Mutating a nanobody against an acylphosphatase

The target is an acylphosphatase from Acidobacteriota: MGRRNCPPGFHGRTRHLRRKKGDASATIFGLVSETRLAKRYFVSGTVQGVGYRFFTQRAAEKLGIGGFVRNLWDGRVEVLAIGTPEQHKELRRLLERGPIGSDVTVVLEEPAAVEAQYEGGFVIHPSA

The starting nanobody, numbered sequentially along its chain: EVQLVESGGGLVQAGGSLRLSCVASGITVETDYLAWYRQPPGNERDWVATIFRERIFYADSVKGRFTVSRDNAKNTLYLQMNSLEPEDTATYYCWDANSDIWGQGTLVTVSS

All structures here are models, and every effect on binding is computed rather than measured.

The first candidate carries Trp95Leu and Asn98Trp, both in the nanobody's CDR3, and is predicted to bind far more weakly than the starting design. Trp95 lies against the target's Ile124, His125 and Pro126, near its C terminus, while Asn98 only grazes the helical residues Arg53 and Phe54. The mutant has no reliable docked model. Leucine may be too small to replace the indole, or the new tryptophan may crowd the helix; the pair cannot tell us which.

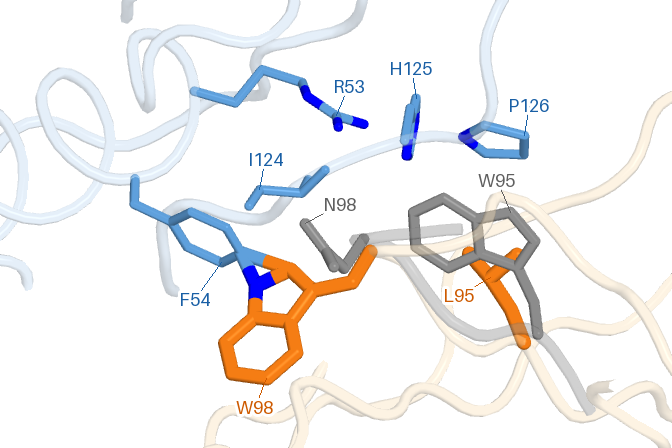
Trp95Leu and Asn98Trp with Arg53, Phe54, Ile124, His125 and Pro126, with old side chains gray, new ones orange and target residues blue. Throughout, dashed lines are the polar contacts of just the one model drawn; a bond that most other predictions lack is treated as absent in the text.

Tyr33Ile, in CDR1, is predicted to weaken binding greatly. The tyrosine links two parts of the target, resting on Phe54 in the helix and Ile124 in the strand while hydrogen bonding to the Ile124 backbone. Isoleucine is still hydrophobic, but it is shorter and has no hydroxyl, which plausibly explains why no dependable pose emerges. The starting design remains the running best.

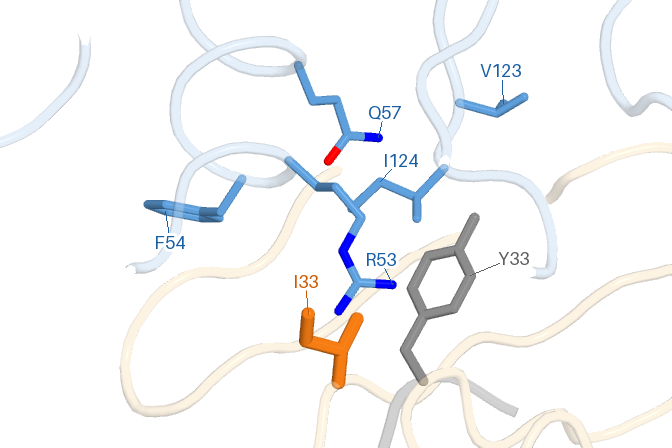
Tyr33Ile with the target's Arg53, Phe54, Gln57, Val123 and Ile124.

With Thr31Glu in CDR1 and Asp100Glu in CDR3, the nanobody is predicted to bind more tightly. Position 31 has no consistent contact with the target before or after. Asp100 hydrogen bonds to the target's Ser127; in a somewhat shifted pose, Glu100 keeps that bond, adds one to the Ser127 backbone and forms a salt bridge with Arg53. The extra methylene seems to bring the carboxylate within reach of the arginine, although neither mutation is tested alone. Both are carried forward in the new running best.

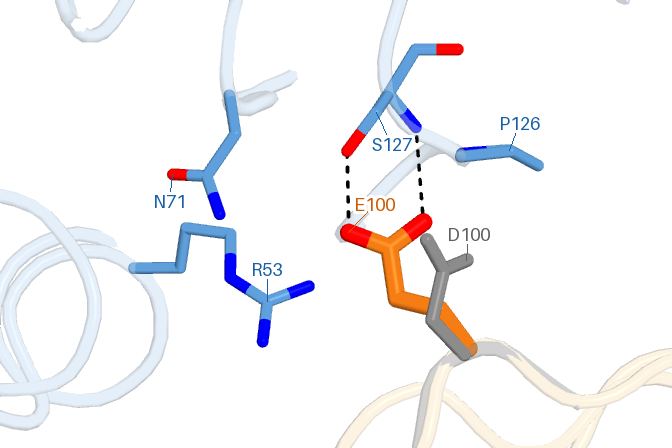
Asp100Glu with the target's Arg53, Asn71, Pro126 and Ser127, the old binder superposed on the new pose.

Next come Tyr33Leu and, in CDR2, Phe57Gly, which together are predicted to weaken binding severely. Leucine cannot make the tyrosine's hydrogen bond to the target's Ile124, and glycine removes the ring that sits against Val123. Two neighboring contacts with the strand are thus disturbed at once, and the model finds no convincing way to dock the nanobody.

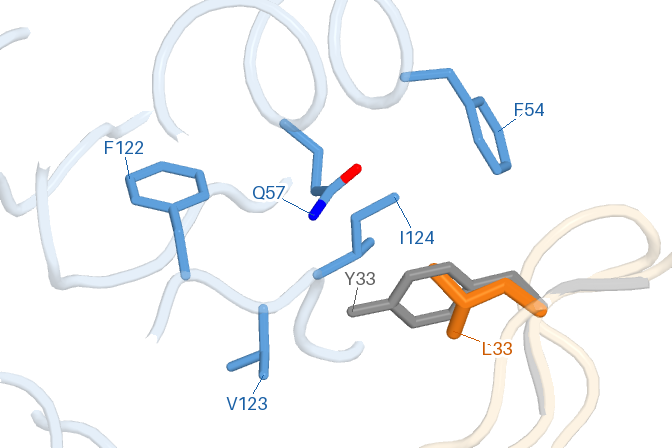
Tyr33Leu with the target's Phe54, Gln57, Phe122, Val123 and Ile124, the variant superposed on the earlier pose.

A candidate combining Tyr33Lys with Phe57Leu is predicted to bind much worse than the running best. Lysine puts a flexible, charged chain where the tyrosine ring meets the target's Phe54 and Ile124, and leucine replaces the aromatic contact with Val123. With no trustworthy pose to inspect, the loss cannot be divided between them on this evidence.

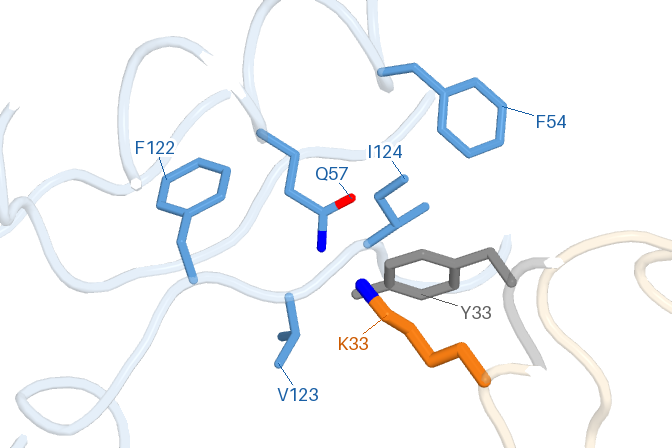
Tyr33Lys with the target's Phe54, Gln57, Phe122, Val123 and Ile124.

Arg55Leu in CDR2, paired with Trp95Phe, is predicted to bind far more weakly. Arg55 lies against the target's Glu61 and forms a salt bridge that leucine cannot make. Phenylalanine keeps position 95 aromatic but offers less surface to Ile124, His125 and Pro126. Either change could account for the lack of a well-defined complex.

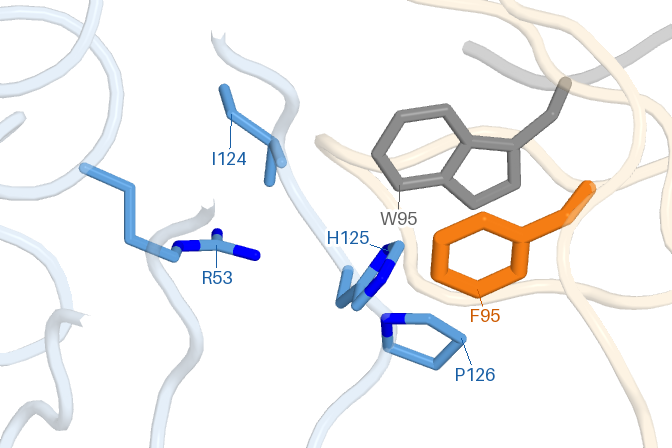
Trp95Phe with the target's Arg53, Ile124, His125 and Pro126.

Trp95Lys, made alone, is predicted to weaken binding drastically. Here the loss of a reliable pose can be assigned to position 95. A broad, flat indole suits the surface formed by the target's Ile124, His125 and Pro126, whereas lysine would cover it poorly and bring a charge into a largely nonpolar contact. A need for that broad ring would also fit the leucine and phenylalanine candidates.

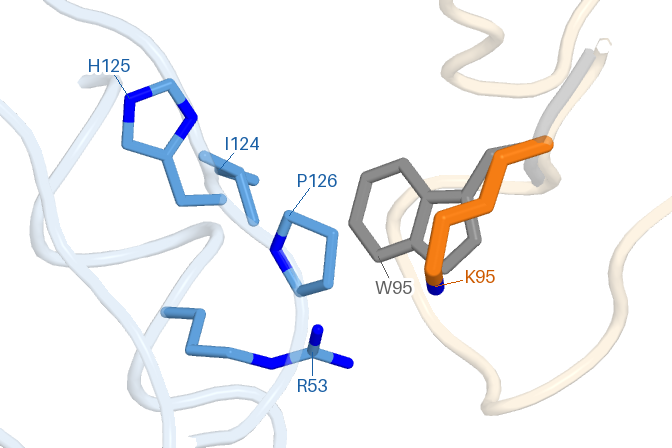
Trp95Lys with the target's Arg53, Ile124, His125 and Pro126, the variant superposed on the earlier pose.

Asn98Asp leaves predicted binding essentially unchanged. One might expect a carboxylate to profit from the target's nearby Arg53, but the aspartate, like the asparagine, only brushes Arg53 and Phe54 and makes no salt bridge. The running best keeps Asn98.

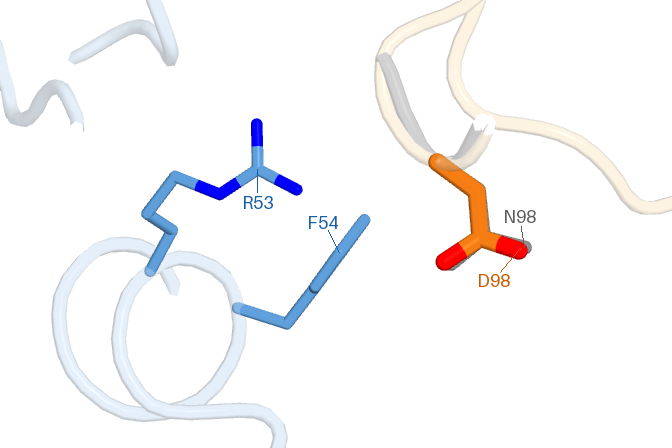
Asn98Asp with the target's Arg53 and Phe54.

When Tyr33Asp is combined with Asn98Leu, the nanobody is predicted to bind much more weakly. The pose shifts, and Asp33 makes only glancing contact with the target's Phe54, Gln57 and Ile124, without the backbone hydrogen bond. Leu98 loses even the light contact that asparagine had. A short, charged side chain is a poor match for the hydrophobic surface facing position 33, so I suspect that mutation most, though it is not isolated.

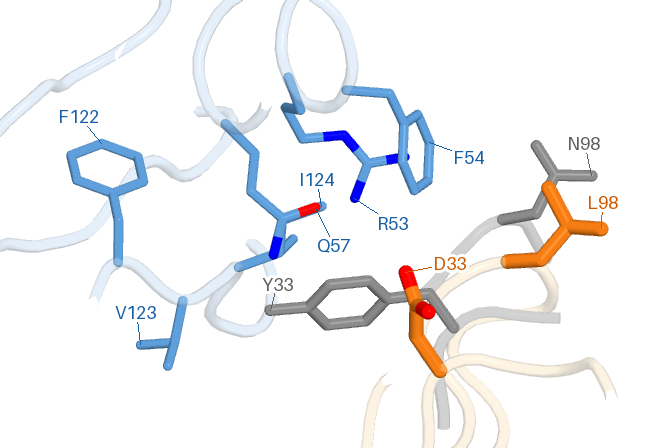
Tyr33Asp and Asn98Leu with the target's Arg53, Phe54, Gln57, Phe122, Val123 and Ile124.

Arg55Tyr together with Asn98Asp is predicted to weaken binding. The salt bridge to the target's Glu61 disappears, Tyr55 finds no lasting partner, and the pose shifts. Asp98 still only skims Arg53 and Phe54. Since Asn98Asp alone is neutral, the loss points to position 55, where a positive charge appears useful opposite the glutamate.

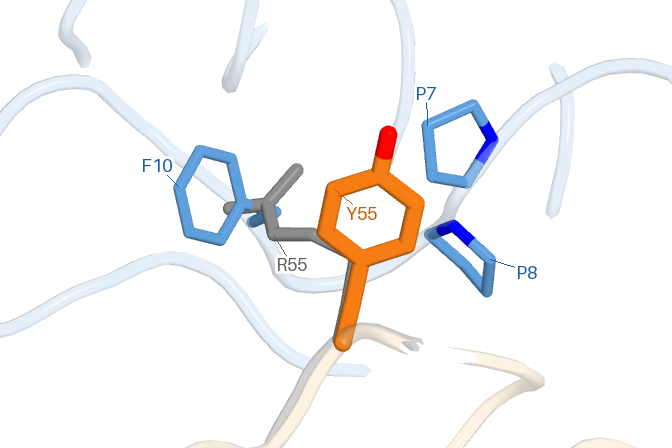
Arg55Tyr with the target's Pro7, Pro8 and Phe10, the old binder superposed on the new pose.

The candidate with Tyr33Trp and Glu100Asn is predicted to bind far worse. It docks differently altogether: Trp33 lies against the target's Ser44, Gly45, Gly75 and Arg76, while Asn100 has only a faint contact with Leu108. The tyrosine's contacts with Phe54 and Ile124 are gone, as are the glutamate's bonds to Arg53 and Ser127. A larger ring may not fit the original site, but the simultaneous loss of the carboxylate clouds that reading.

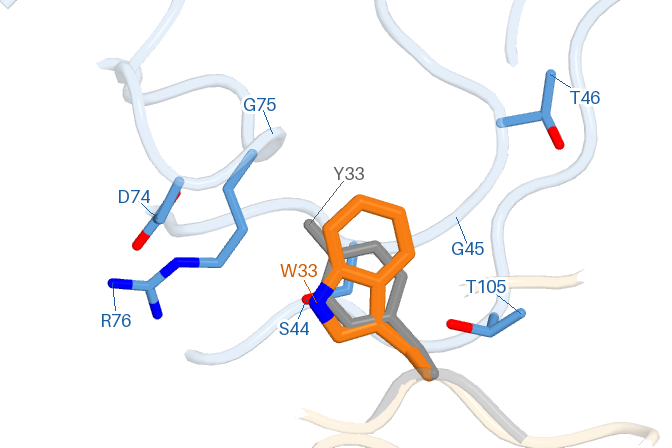
Tyr33Trp with the target's Ser44, Gly45, Gly75 and Arg76, the old binder superposed on the new pose.

Tyr33Lys on its own is predicted to weaken binding sharply. Again no credible complex forms, presumably because lysine cannot reproduce the ring's fit against the target's Phe54 and Ile124. This mutation is therefore enough to explain the earlier result with Phe57Leu, and that pairing says little about the leucine.

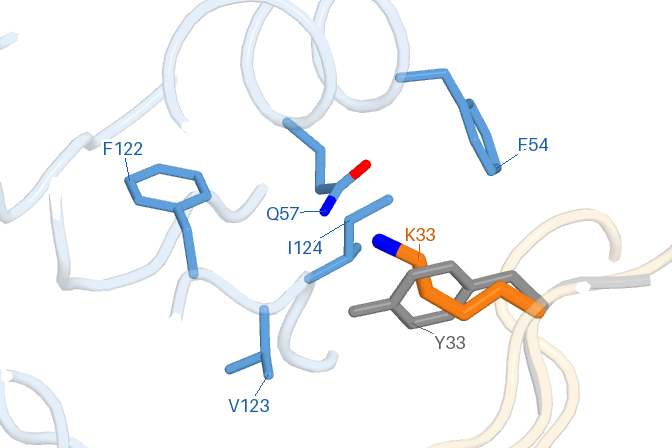
Tyr33Lys with the target's Phe54, Gln57, Phe122, Val123 and Ile124, the variant superposed on the earlier pose.

Asp32Ser in CDR1 and Arg55Lys in CDR2 are together predicted to strengthen binding. Neither residue at position 32 makes steady contact with the target, and Lys55 preserves both the packing and the salt bridge with Glu61. Elsewhere, the nanobody's Asn98 now settles against the target's Phe54. The mutated residues' own contacts do not explain the gain, which may come from a small adjustment of the loops. This candidate becomes the running best, with both mutations retained.

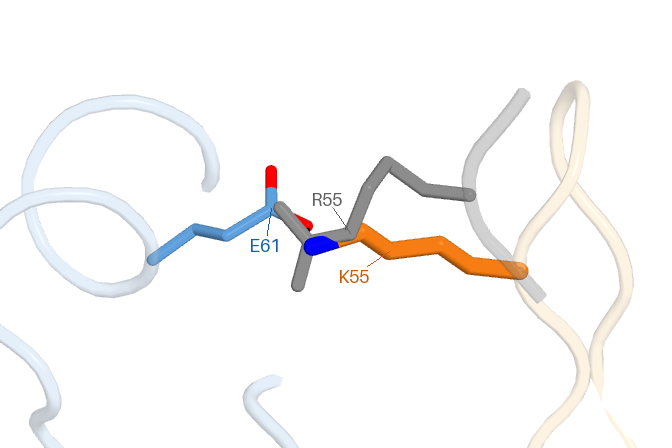
Arg55Lys with the target's Glu61.

For Tyr33Ala with Asn98Arg, predicted binding is about the same as for the running best. Tyr33 by now touches the target's Gln57 as well as Phe54 and Ile124; alanine keeps only Phe54 and loses the backbone hydrogen bond. Arg98 rests on Phe54, as asparagine did. The pose shifts, bringing the nanobody's Trp47 against the target's Gln117 and Tyr118, and its Thr50 against Val123. These new contacts may make up for the missing ring, so the tyrosine is not indispensable in every arrangement. Neither mutation is kept.

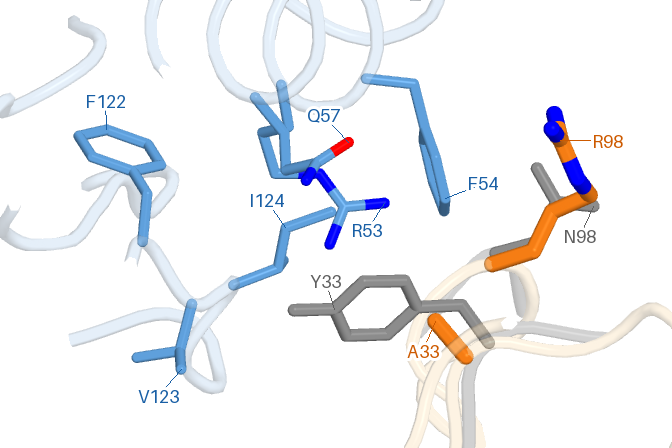
Tyr33Ala and Asn98Arg with the target's Arg53, Phe54, Gln57, Phe122, Val123 and Ile124.

Pairing Tyr33Ile with Asn98Leu gives a candidate predicted to bind far more weakly. It gives up the tyrosine's hold on the target's Phe54, Gln57 and Ile124, alters the neighboring contact of position 98 with Phe54, and has no dependable pose. Isoleucine alone did much the same in the starting design. Perhaps it is too short to replace tyrosine yet too bulky to allow the rearrangement seen with alanine.

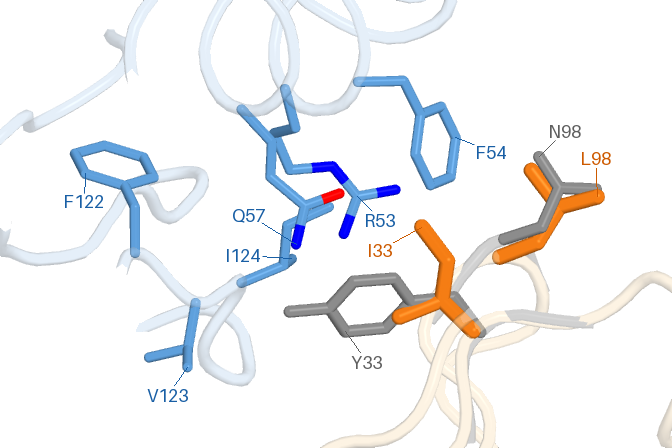
Tyr33Ile and Asn98Leu with the target's Arg53, Phe54, Gln57, Phe122, Val123 and Ile124.

Ala59Pro in CDR2, with Glu100Arg, makes no appreciable difference to predicted binding. Position 59 stays peripheral, trading a slight contact with the target's Gly9 for one with Gln117 as the pose shifts. Arg100 loses the salt bridge and the hydrogen bonds to Ser127, and places a positive charge near Arg53. The contacts do not explain why this is tolerated, and the result cautions against treating the Glu100 salt bridge as essential. The running best is unchanged.

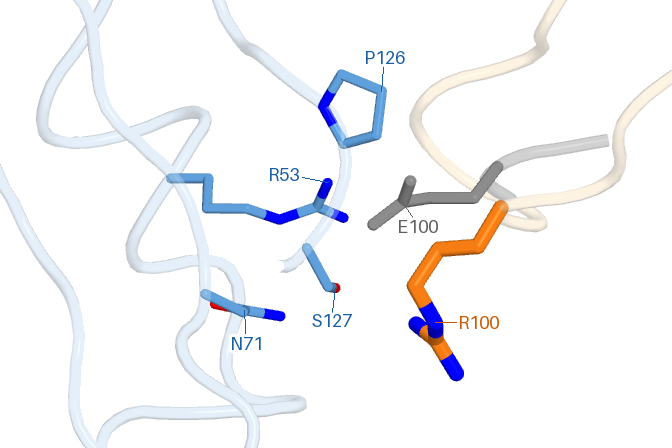
Glu100Arg with the target's Arg53, Asn71, Pro126 and Ser127.

With Phe57Leu as its only mutation, the next candidate is predicted to bind better. Phenylalanine lies against the target's Gly121 and Val123, whereas leucine, in a shifted pose, keeps just the Gly121 contact. No new interaction at this position accounts for the gain. Possibly a smaller hydrophobic side chain lets the nanobody sit more comfortably against this glycine-containing loop. Leu57 is carried into the new running best.

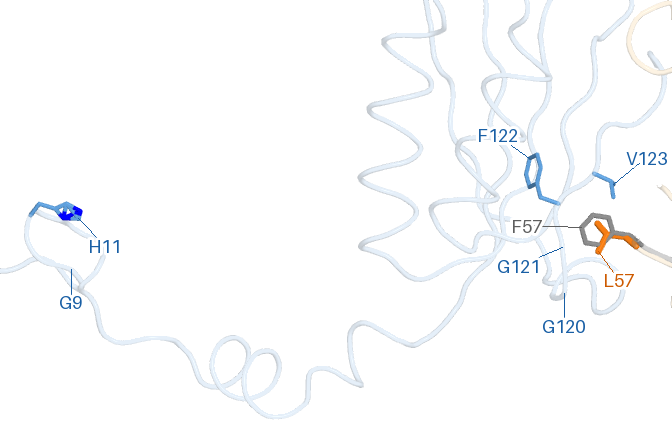
Phe57Leu with the target's Gly9, His11, Gly120, Gly121, Phe122 and Val123.

Tyr33Ile combined with Glu100His is predicted to weaken binding greatly. Ile33 retains only the target's Phe54. His100 lies against Pro126 and Ser127 and keeps the hydrogen bonds to the serine, but loses the salt bridge with Arg53. The nanobody's framework also moves: Tyr37 loses its hydrogen bond to His125 and its contact with Pro126, Trp47 leaves His125 for Gln57 and Glu61, and nearby Thr50 meets Phe54. The binder appears to slide from the strand toward the helix, and the earlier candidates make Ile33 the likelier cause.

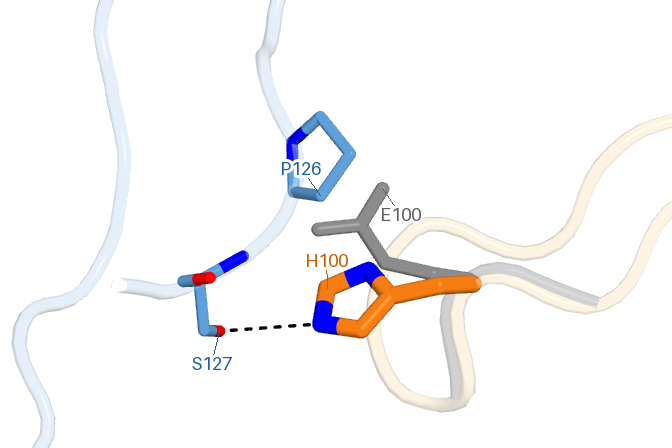
Glu100His with the target's Pro126 and Ser127, the old binder superposed on the new pose.

The best design overall is the Phe57Leu candidate, which carries Thr31Glu, Asp32Ser, Arg55Lys, Phe57Leu and Asp100Glu. It has a confidently modelled interface and is predicted to bind far more tightly than the starting nanobody.

Its sequence is: EVQLVESGGGLVQAGGSLRLSCVASGITVEESYLAWYRQPPGNERDWVATIFREKILYADSVKGRFTVSRDNAKNTLYLQMNSLEPEDTATYYCWDANSEIWGQGTLVTVSS

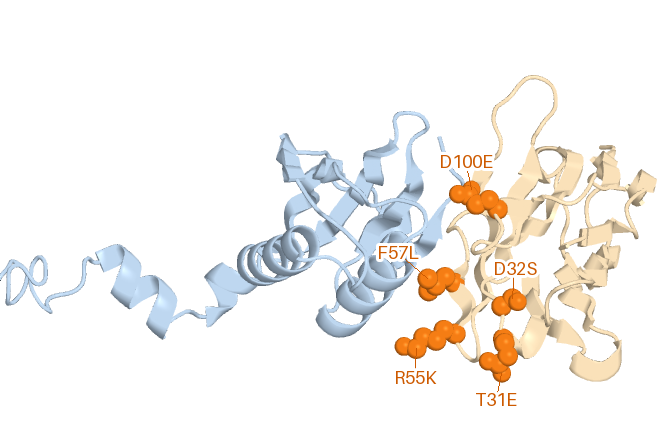
The whole final complex, with the target pale blue, the binder pale orange and side chains that differ from the start as orange spheres.

On this target, the predictions favor an aromatic surface laid along the C-terminal stretch from Val123 to Pro126. The nanobody's Trp95 covers Ile124, His125 and Pro126, and its Tyr33 spans from Phe54 and Gln57 to Ile124, hydrogen bonding to the strand's backbone. The framework residues Tyr37, Trp47 and Trp102 complete this surface, with Tyr37 hydrogen bonding to His125, while the backbone of Ala97 bonds to Arg53. Those four binder positions are never mutated, so their importance is inferred from contacts alone.

Around that core, the predictions favor a positive side chain at binder position 55 facing the target's Glu61, and leucine over phenylalanine at 57 beside Gly121. Glutamate at 100 suits Arg53 and Ser127, although arginine is tolerated in one pairing, and position 98 shows no clear preference. The main things to avoid are replacing Trp95, removing the charge at 55, and exchanging Tyr33 for a branched, charged or larger residue. Only alanine, accompanied by Arg98 and a shifted pose, stands in for that tyrosine without a predicted loss.